# Exploring a minibinder's interface with a bleomycin resistance protein

The starting design is a 77-residue minibinder that rests two helices and an N-terminal loop against its target, a bleomycin resistance protein from the FCB group of bacteria. All structures and binding effects here are model predictions, so experiments might show something different.

Target sequence, possibly one domain of the protein: MERAYPILRIDDYEEAKSYYIEFLGFKIDFEWRHAEDFPVYMGVSRGGLALHLSEHLGEPAGRPGAVQLQVENVLDIYEELKSKKSDMTEELIEQAWGSTELKLKDPFENQLTFTSSTPK

Starting binder: QSAFKKLTKEERNKRKKKKYARMLKTLLKMLKKYEGDPEAQYLMKQVKDFLKNINKVSLEELEDLIYAIFDFLAQFQ

In silico complex, binder last:
Amino acid sequence: MERAYPILRIDDYEEAKSYYIEFLGFKIDFEWRHAEDFPVYMGVSRGGLALHLSEHLGEPAGRPGAVQLQVENVLDIYEELKSKKSDMTEELIEQAWGSTELKLKDPFENQLTFTSSTPK
Amino acid sequence: QSAFKKLTKEERNKRKKKKYARMLKTLLKMLKKYEGDPEAQYLMKQVKDFLKNINKVSLEELEDLIYAIFDFLAQFQ
Repeated sequence: MERAYPILRIDDYEEAKSYYIEFLGFKIDFEWRHAEDFPVYMGVSRGGLALHLSEHLGEPAGRPGAVQLQVENVLDIYEELKSKKSDMTEELIEQAWGSTELKLKDPFENQLTFTSSTPK
Repeated sequence: QSAFKKLTKEERNKRKKKKYARMLKTLLKMLKKYEGDPEAQYLMKQVKDFLKNINKVSLEELEDLIYAIFDFLAQFQ
């Protein structure tokens, strides 16, 4: 099965781990650095979702990353994240075309949209 | 309550400066392998000056120096 890995820019390894691993429940599949403290390149996954995170020094030039993440049931994602961060302001949005979405912004301005089909 | 820690801009910048200082110390050791090269000598002097004056050096200046050293070292890969 062929697959693509979106690459998102990050600018702090520990903050990225806190958000993607501890909050979003991804696991680290690999990490690579040329030397200690040098920029990291890492792969993270959760179920069938897979992303690469690339650390860059300084403020990102241009537009932050954006990804759509299709999951079985975005309500389950929402409830999990809300239980971890009770003051989360992001809400589920039902779209006219029959999907339900949860739009999140990571600490580096990347937009992550979890989606699933709206239950009938 | 919260499962993740979001840093303020000030906290993030402080962590970056500490990290960049550690990177520069490592890069200084790597540059010593080429200390006969005038460009390496120049970069090593810049690293030592930046580390000595770390409180007066901006994040952007640190980042620019680190990338300059990356570019120099890449010639030998």

In the binder's loop, Phe4 lies against target Ser18, Tyr19, Phe23 and Lys85. Along its first helix, Arg12, Arg15, Lys19 and Arg22 form salt bridges with target Glu15, Asp12, Glu55 and Asp37, respectively. Binder Met23, Thr26, Leu27, Met30 and Phe70 gather around target Phe38, while binder Tyr20, Glu63, Ile66 and Tyr67 meet target Leu57.

Each mutant is made from the working design, the best so far, and compared with it.

## 1. Q1E and L7R

Does predicted binding drop in the Q1E/L7R mutant?

Result: No, it holds steady, and the working design stays. Binder Gln1 only grazes the target, and Glu1 finds no lasting contact. Arg7 gives up Leu7's packing and backbone hydrogen bond with target Glu15, and merely brushes the nearby acids despite its complementary charge.

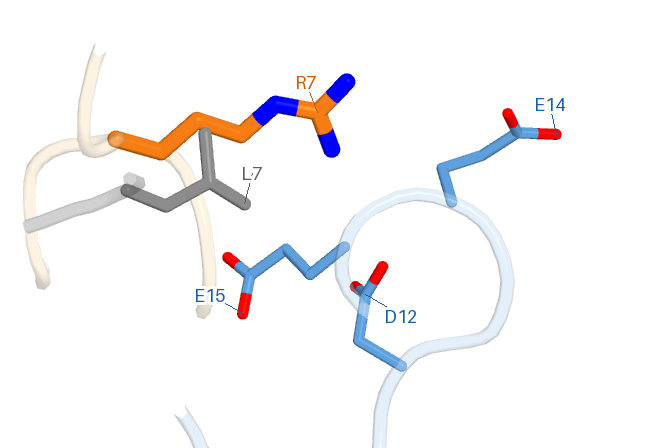
L7R beside target Asp12, Glu14 and Glu15, with the old side chain gray, the new one orange and target residues blue. Dashes in these pictures mark polar contacts in a single prediction; the discussion ignores those that don't recur across predictions.

## 2. F4E and K5S

Do F4E and K5S disrupt association with the target?

Result: No, modelled association is about the same, and neither is kept. The binder loses Phe4's aromatic packing and Lys5's backbone hydrogen bond to target Ser18, while its Phe70 picks up target Pro39. The loop, as it sits here, may contribute little.

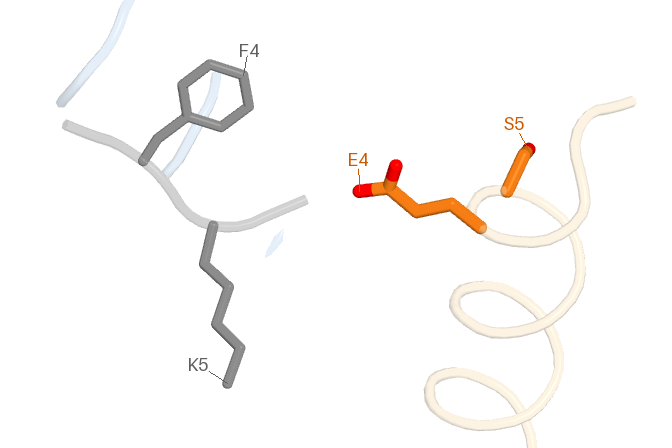
F4E and K5S, with the old binder laid onto the new pose and no target residue near enough to draw.

## 3. K6R, Y20W and M23K

After K6R, Y20W and M23K, how well does the binder bind?

Result: Much less well, the prediction says, with no reliable placement on the target. Lysine puts a charge where binder Met23 touches target Phe38, and tryptophan adds bulk where binder Tyr20 meets target Leu57. Either could be responsible; binder Lys6 has little contact to lose.

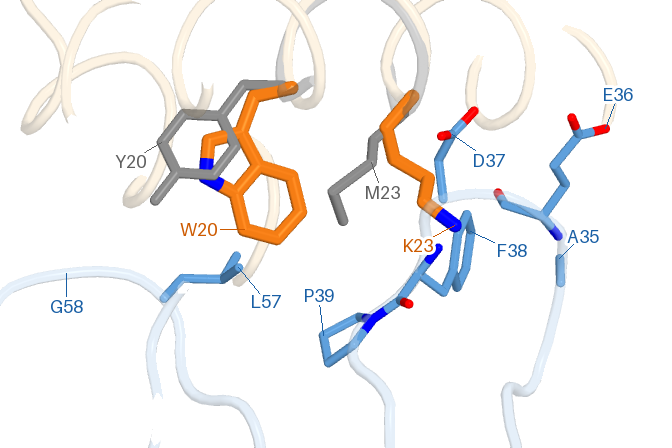
M23K and Y20W laid onto the earlier pose, near target Asp37, Phe38 and Leu57.

## 4. R12K and M30L

How do R12K and M30L change affinity?

Result: They leave predicted affinity about level and are not adopted. Binder Lys12 preserves arginine's salt bridge to target Glu15 and hydrogen bond to the target's Pro107 backbone, suggesting that either positive side chain serves. Binder Leu30 skims target Phe38, where the longer methionine packs against it.

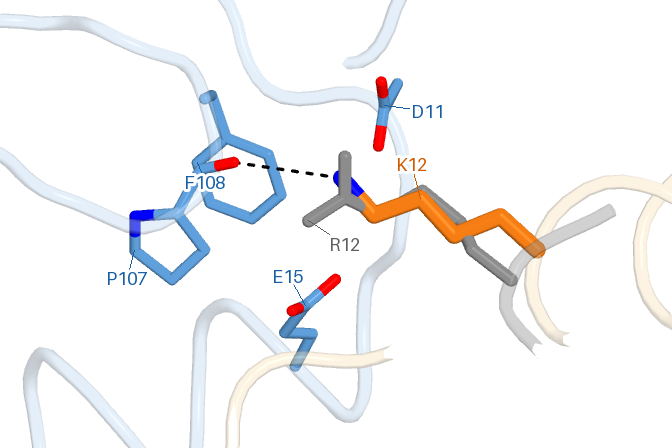
R12K with target Asp11, Glu15, Pro107 and Phe108.

## 5. S2K and M23Q

Consider the S2K/M23Q mutant: does binding drop?

Result: Yes, predicted binding drops sharply, and the binder's position becomes uncertain. Binder Ser2 hardly reaches target Lys84, whereas Met23 sits against target Asp37 and Phe38. Polar glutamine may suit that aromatic ring poorly, though the new lysine could also repel target Lys84.

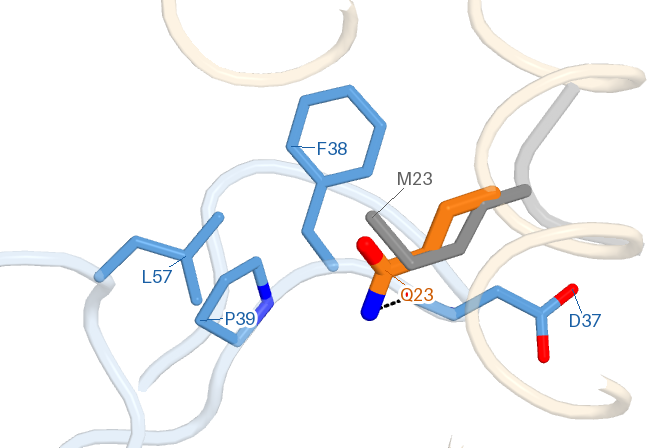
M23Q with target Asp37, Phe38, Pro39 and Leu57.

## 6. A3L, L27F and Y67Q

Do A3L, L27F and Y67Q disrupt association?

Result: Yes, modelled association weakens. Binder Leu3 and Phe27 maintain the packing against target Lys84 and Phe38, respectively. Gln67, however, loses tyrosine's hydrogen bond to the backbone of target Leu57 and most of its packing there, making it a plausible cause.

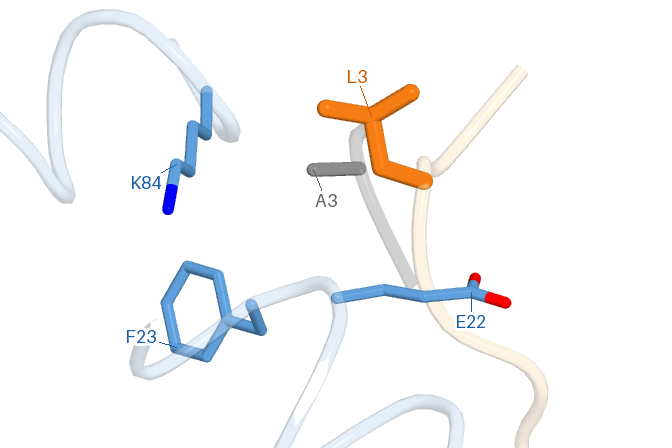
A3L with target Glu22, Phe23 and Lys84.

## 7. K19R and M23Q

With K19R and M23Q, how well does the binder bind?

Result: Far less well in the model, which offers no dependable arrangement. Arginine retains the charge that binder Lys19 pairs with target Glu55. M23Q has now fared badly with different partners, suggesting a need for nonpolar contact beside target Phe38, although it is never tested alone.

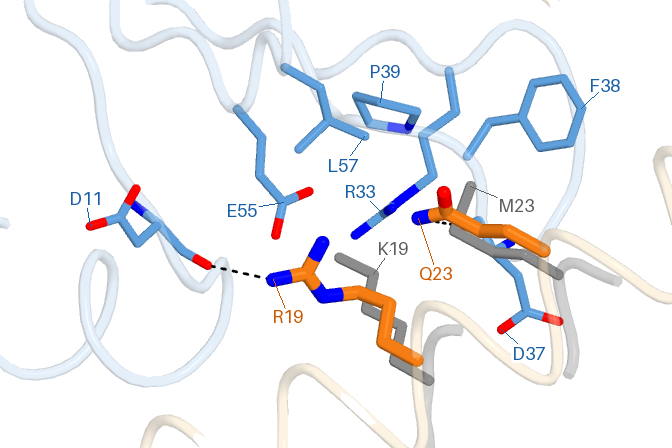
K19R and M23Q near target Arg33, Asp37, Phe38 and Glu55.

## 8. S2E, K19Y and F70L

What do S2E, K19Y and F70L do to affinity?

Result: They greatly lower predicted affinity, leaving no trustworthy pose. Tyrosine cannot reproduce binder Lys19's salt bridge to target Glu55, and leucine removes the ring that binder Phe70 sets against target Phe38. These effects cannot be separated from the added charge at binder position 2.

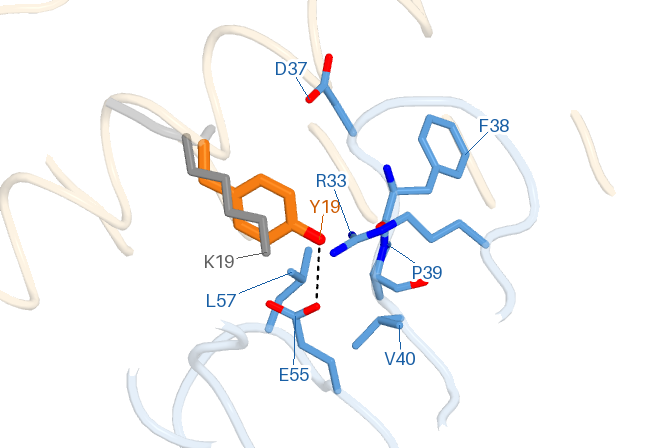
K19Y near target Arg33, Asp37, Phe38 and Glu55.

## 9. A3L, R22K and Y67F

Take A3L, R22K and Y67F together: does binding drop?

Result: Yes, computed binding drops. Binder Lys22 still touches target Asp37 but lacks arginine's salt bridge. Binder Phe67 packs against target Leu57 but has no hydroxyl to bond to its backbone. These polar losses may outweigh a new backbone hydrogen bond from binder Leu3 to target Ser18.

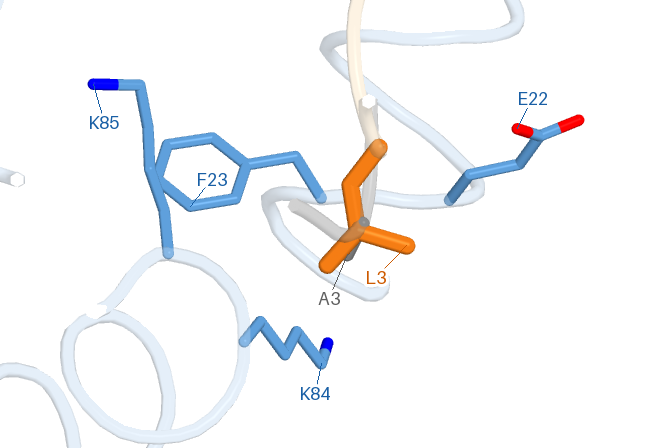
A3L with target Glu22, Phe23, Lys84 and Lys85.

## 10. R15M, E63K and Y67W

Is association disrupted by R15M, E63K and Y67W?

Result: Yes, it is predicted to weaken. Uncharged Met15 forfeits the binder's salt bridge to target Asp12. Binder Lys63 and Trp67 still touch target Leu57, but the hydrogen bonds to the target backbone at Gly58 and Leu57 disappear. Packing alone seems an inadequate replacement.

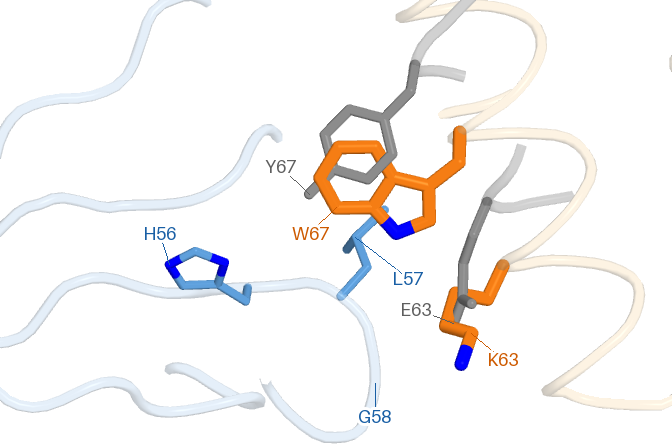
E63K and Y67W with target His56, Leu57 and Gly58.

## 11. R15E and R22Q

After R15E and R22Q, how well does the binder bind?

Result: It is expected to bind much less well, and no convincing pose emerges. The original arginines pair with target Asp12 and Asp37. Reversing one charge and neutralizing the other probably removes attraction and adds repulsion along this acidic surface.

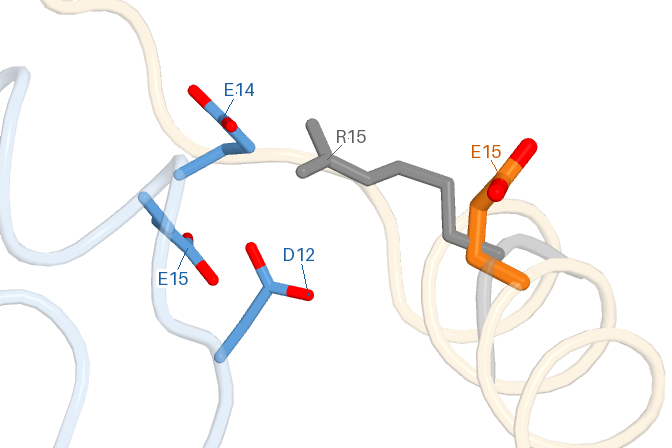
R15E with target Asp12, Glu14 and Glu15.

## 12. F4M, R12E and I66M

How do F4M, R12E and I66M change affinity?

Result: They lower modelled affinity. The binder shifts, and although its Met66 still meets target Leu57, Met4 and Glu12 make no stable contact. Since the second mutant tolerates losing Phe4's packing, the charge reversal opposite target Glu15 is a likelier cause.

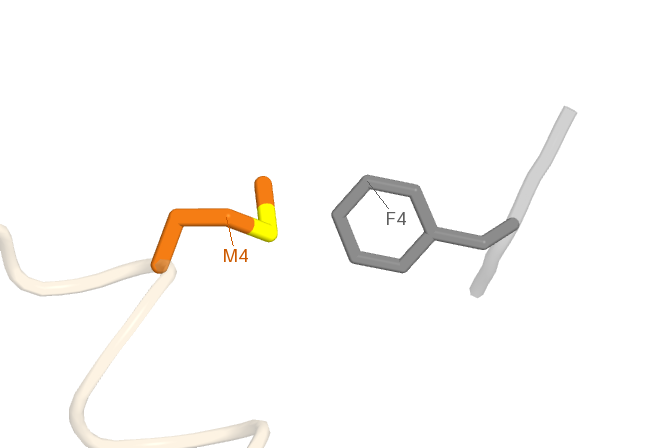
F4M, with the old binder laid onto the new pose and no target residue within drawing range.

## 13. M23I and Y67N

Judge the M23I/Y67N mutant: does binding drop?

Result: No, predicted binding climbs, and this becomes the working design. Binder Ile23, branched and nonpolar, keeps methionine's contacts with target Asp37 and Phe38. Binder Asn67 sheds tyrosine's packing but preserves the hydrogen bond to the target's Leu57 backbone. Elsewhere, binder Phe70 gains target Pro39 and binder Leu7 releases target Glu15. Either substitution could account for the improvement.

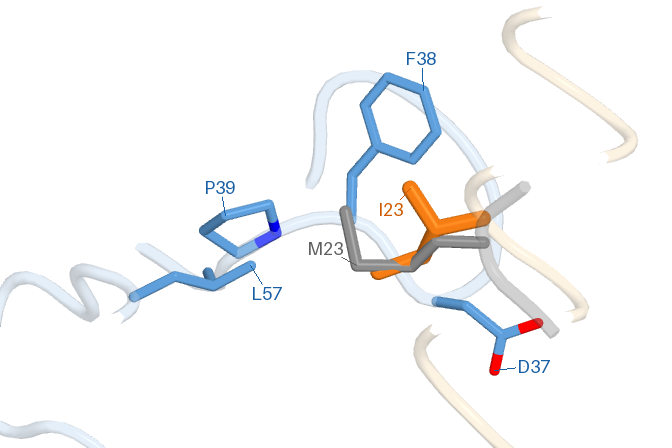
M23I with target Asp37, Phe38, Pro39 and Leu57.

## 14. S2D, F4Y and K6P

Do S2D, F4Y and K6P disrupt association?

Result: No, they promote it in the model, and all three join the working design. Where binder Ser2 only grazes the target, Asp2 lies along target Lys84 to Ser86 and hydrogen-bonds to that serine's side chain and backbone, despite the like charge of target Asp87.

Binder Tyr4 extends phenylalanine's contacts with target Phe23 and Lys85 to Ser18, Tyr19 and Lys84. The backbones of binder Ala3 and Tyr4 now bond to that of target Lys84. Binder Pro6 rests on target Lys85 and may stiffen the loop.

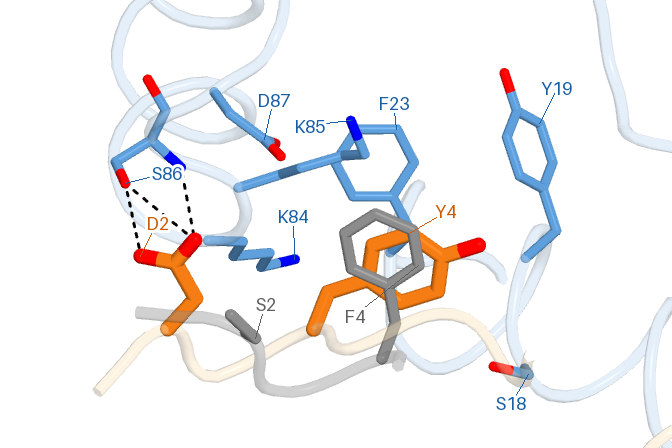
F4Y and S2D near target Tyr19, Phe23, Lys84, Lys85 and Ser86.

## 15. D2N and I23E

Following D2N and I23E, how well does the binder bind?

Result: Much less well by prediction, with its placement unresolved. Asparagine could in principle keep binder Asp2's hydrogen bonds. I23E looks more damaging, because it replaces nonpolar packing with a negative charge beside target Asp37 and Phe38.

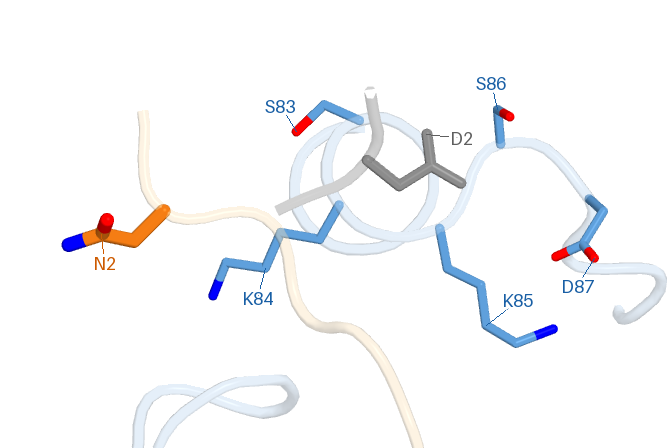
D2N laid onto the earlier pose, beside target Ser83 through Asp87.

## 16. E63D and N67H

How does affinity respond to E63D and N67H?

Result: Computed affinity falls steeply. Binder Asp63, one carbon shorter than glutamate, scarcely reaches target Leu57 and Gly58, and binder His67 loses asparagine's hydrogen bond to the target backbone. Reach and geometry appear to matter even when charge and polarity are similar.

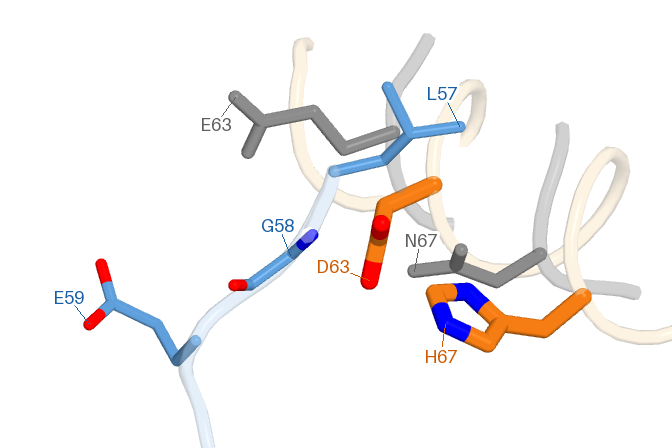
E63D and N67H with target Leu57, Gly58 and Glu59.

## 17. D2T, A3V and K16R

Does binding drop with D2T, A3V and K16R?

Result: Yes, the predicted drop is large. Binder Thr2 and Val3 lose the hydrogen bonds to target Ser86 and Lys84, respectively. Binder Lys16 forms a salt bridge with target Asp11 in the working design, and Arg16 fails to keep it despite sharing its charge. Each loss may contribute.

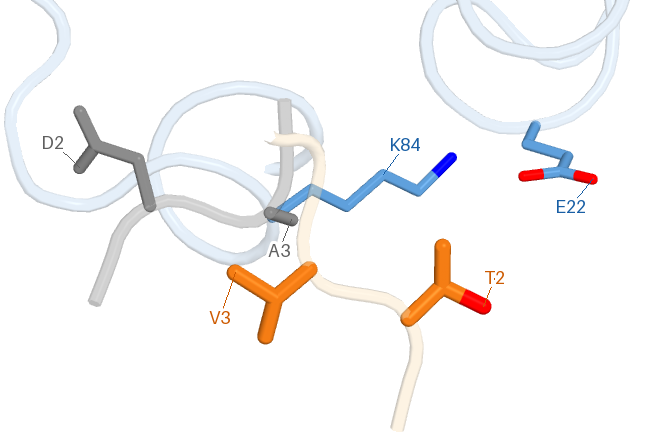
D2T and A3V near target Glu22 and Lys84, with the old binder laid onto the new pose.

## 18. L7Q and K19T

Do L7Q and K19T disrupt association?

Result: No, predicted association improves, and both are kept. Neither leucine nor glutamine at binder position 7 holds a steady contact. Binder Thr19 gives up lysine's salt bridge to target Glu55 and only brushes target Asp37. The contacts do not explain this gain.

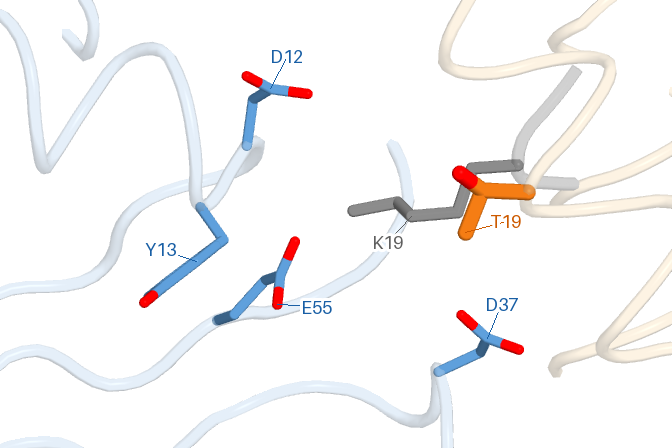
K19T with target Asp12, Tyr13, Asp37 and Glu55.

## The final design

The best design carries S2D, F4Y, K6P, L7Q, K19T, M23I and Y67N. It is predicted to bind far better than the starting design, and its interface is modelled with confidence.

Final binder: QDAYKPQTKEERNKRKKKTYARILKTLLKMLKKYEGDPEAQYLMKQVKDFLKNINKVSLEELEDLINAIFDFLAQFQ

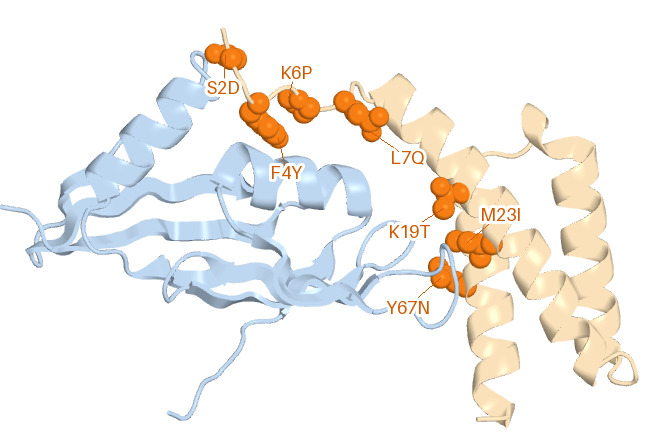
The final complex, with the target pale blue, the binder pale orange and side chains that differ from the start as orange spheres.

## What this target wants from a binder

Because every mutant combines substitutions, preferences at single positions are inferences. Around target Phe38, the predictions favor a largely nonpolar cluster: binder Ile23, Thr26, Leu27, Met30 and Phe70. Avoid polar or charged residues at position 23, where lysine, glutamine and glutamate all accompany large predicted losses.

At target Leu57 and Gly58, they favor packing from binder Tyr20, Glu63 and Ile66, plus a hydrogen bond from position 67 to the target backbone. Asparagine and tyrosine supply it; glutamine, histidine, phenylalanine and tryptophan do not.

Target Glu15, Asp12, Asp11 and Asp37 call for positive partners: binder Arg12 (or lysine), Arg15, Lys16 and Arg22, respectively. Avoid charge reversals, and do not assume that arginine and lysine are interchangeable. The salt bridge from binder position 19 appears dispensable.

Finally, the predictions favor an N-terminal loop fastened along target Lys84 to Ser86, with binder Asp2 for hydrogen bonds, a small Ala3, an aromatic Tyr4 against target Tyr19 and Phe23, and Pro6 perhaps holding the loop's shape.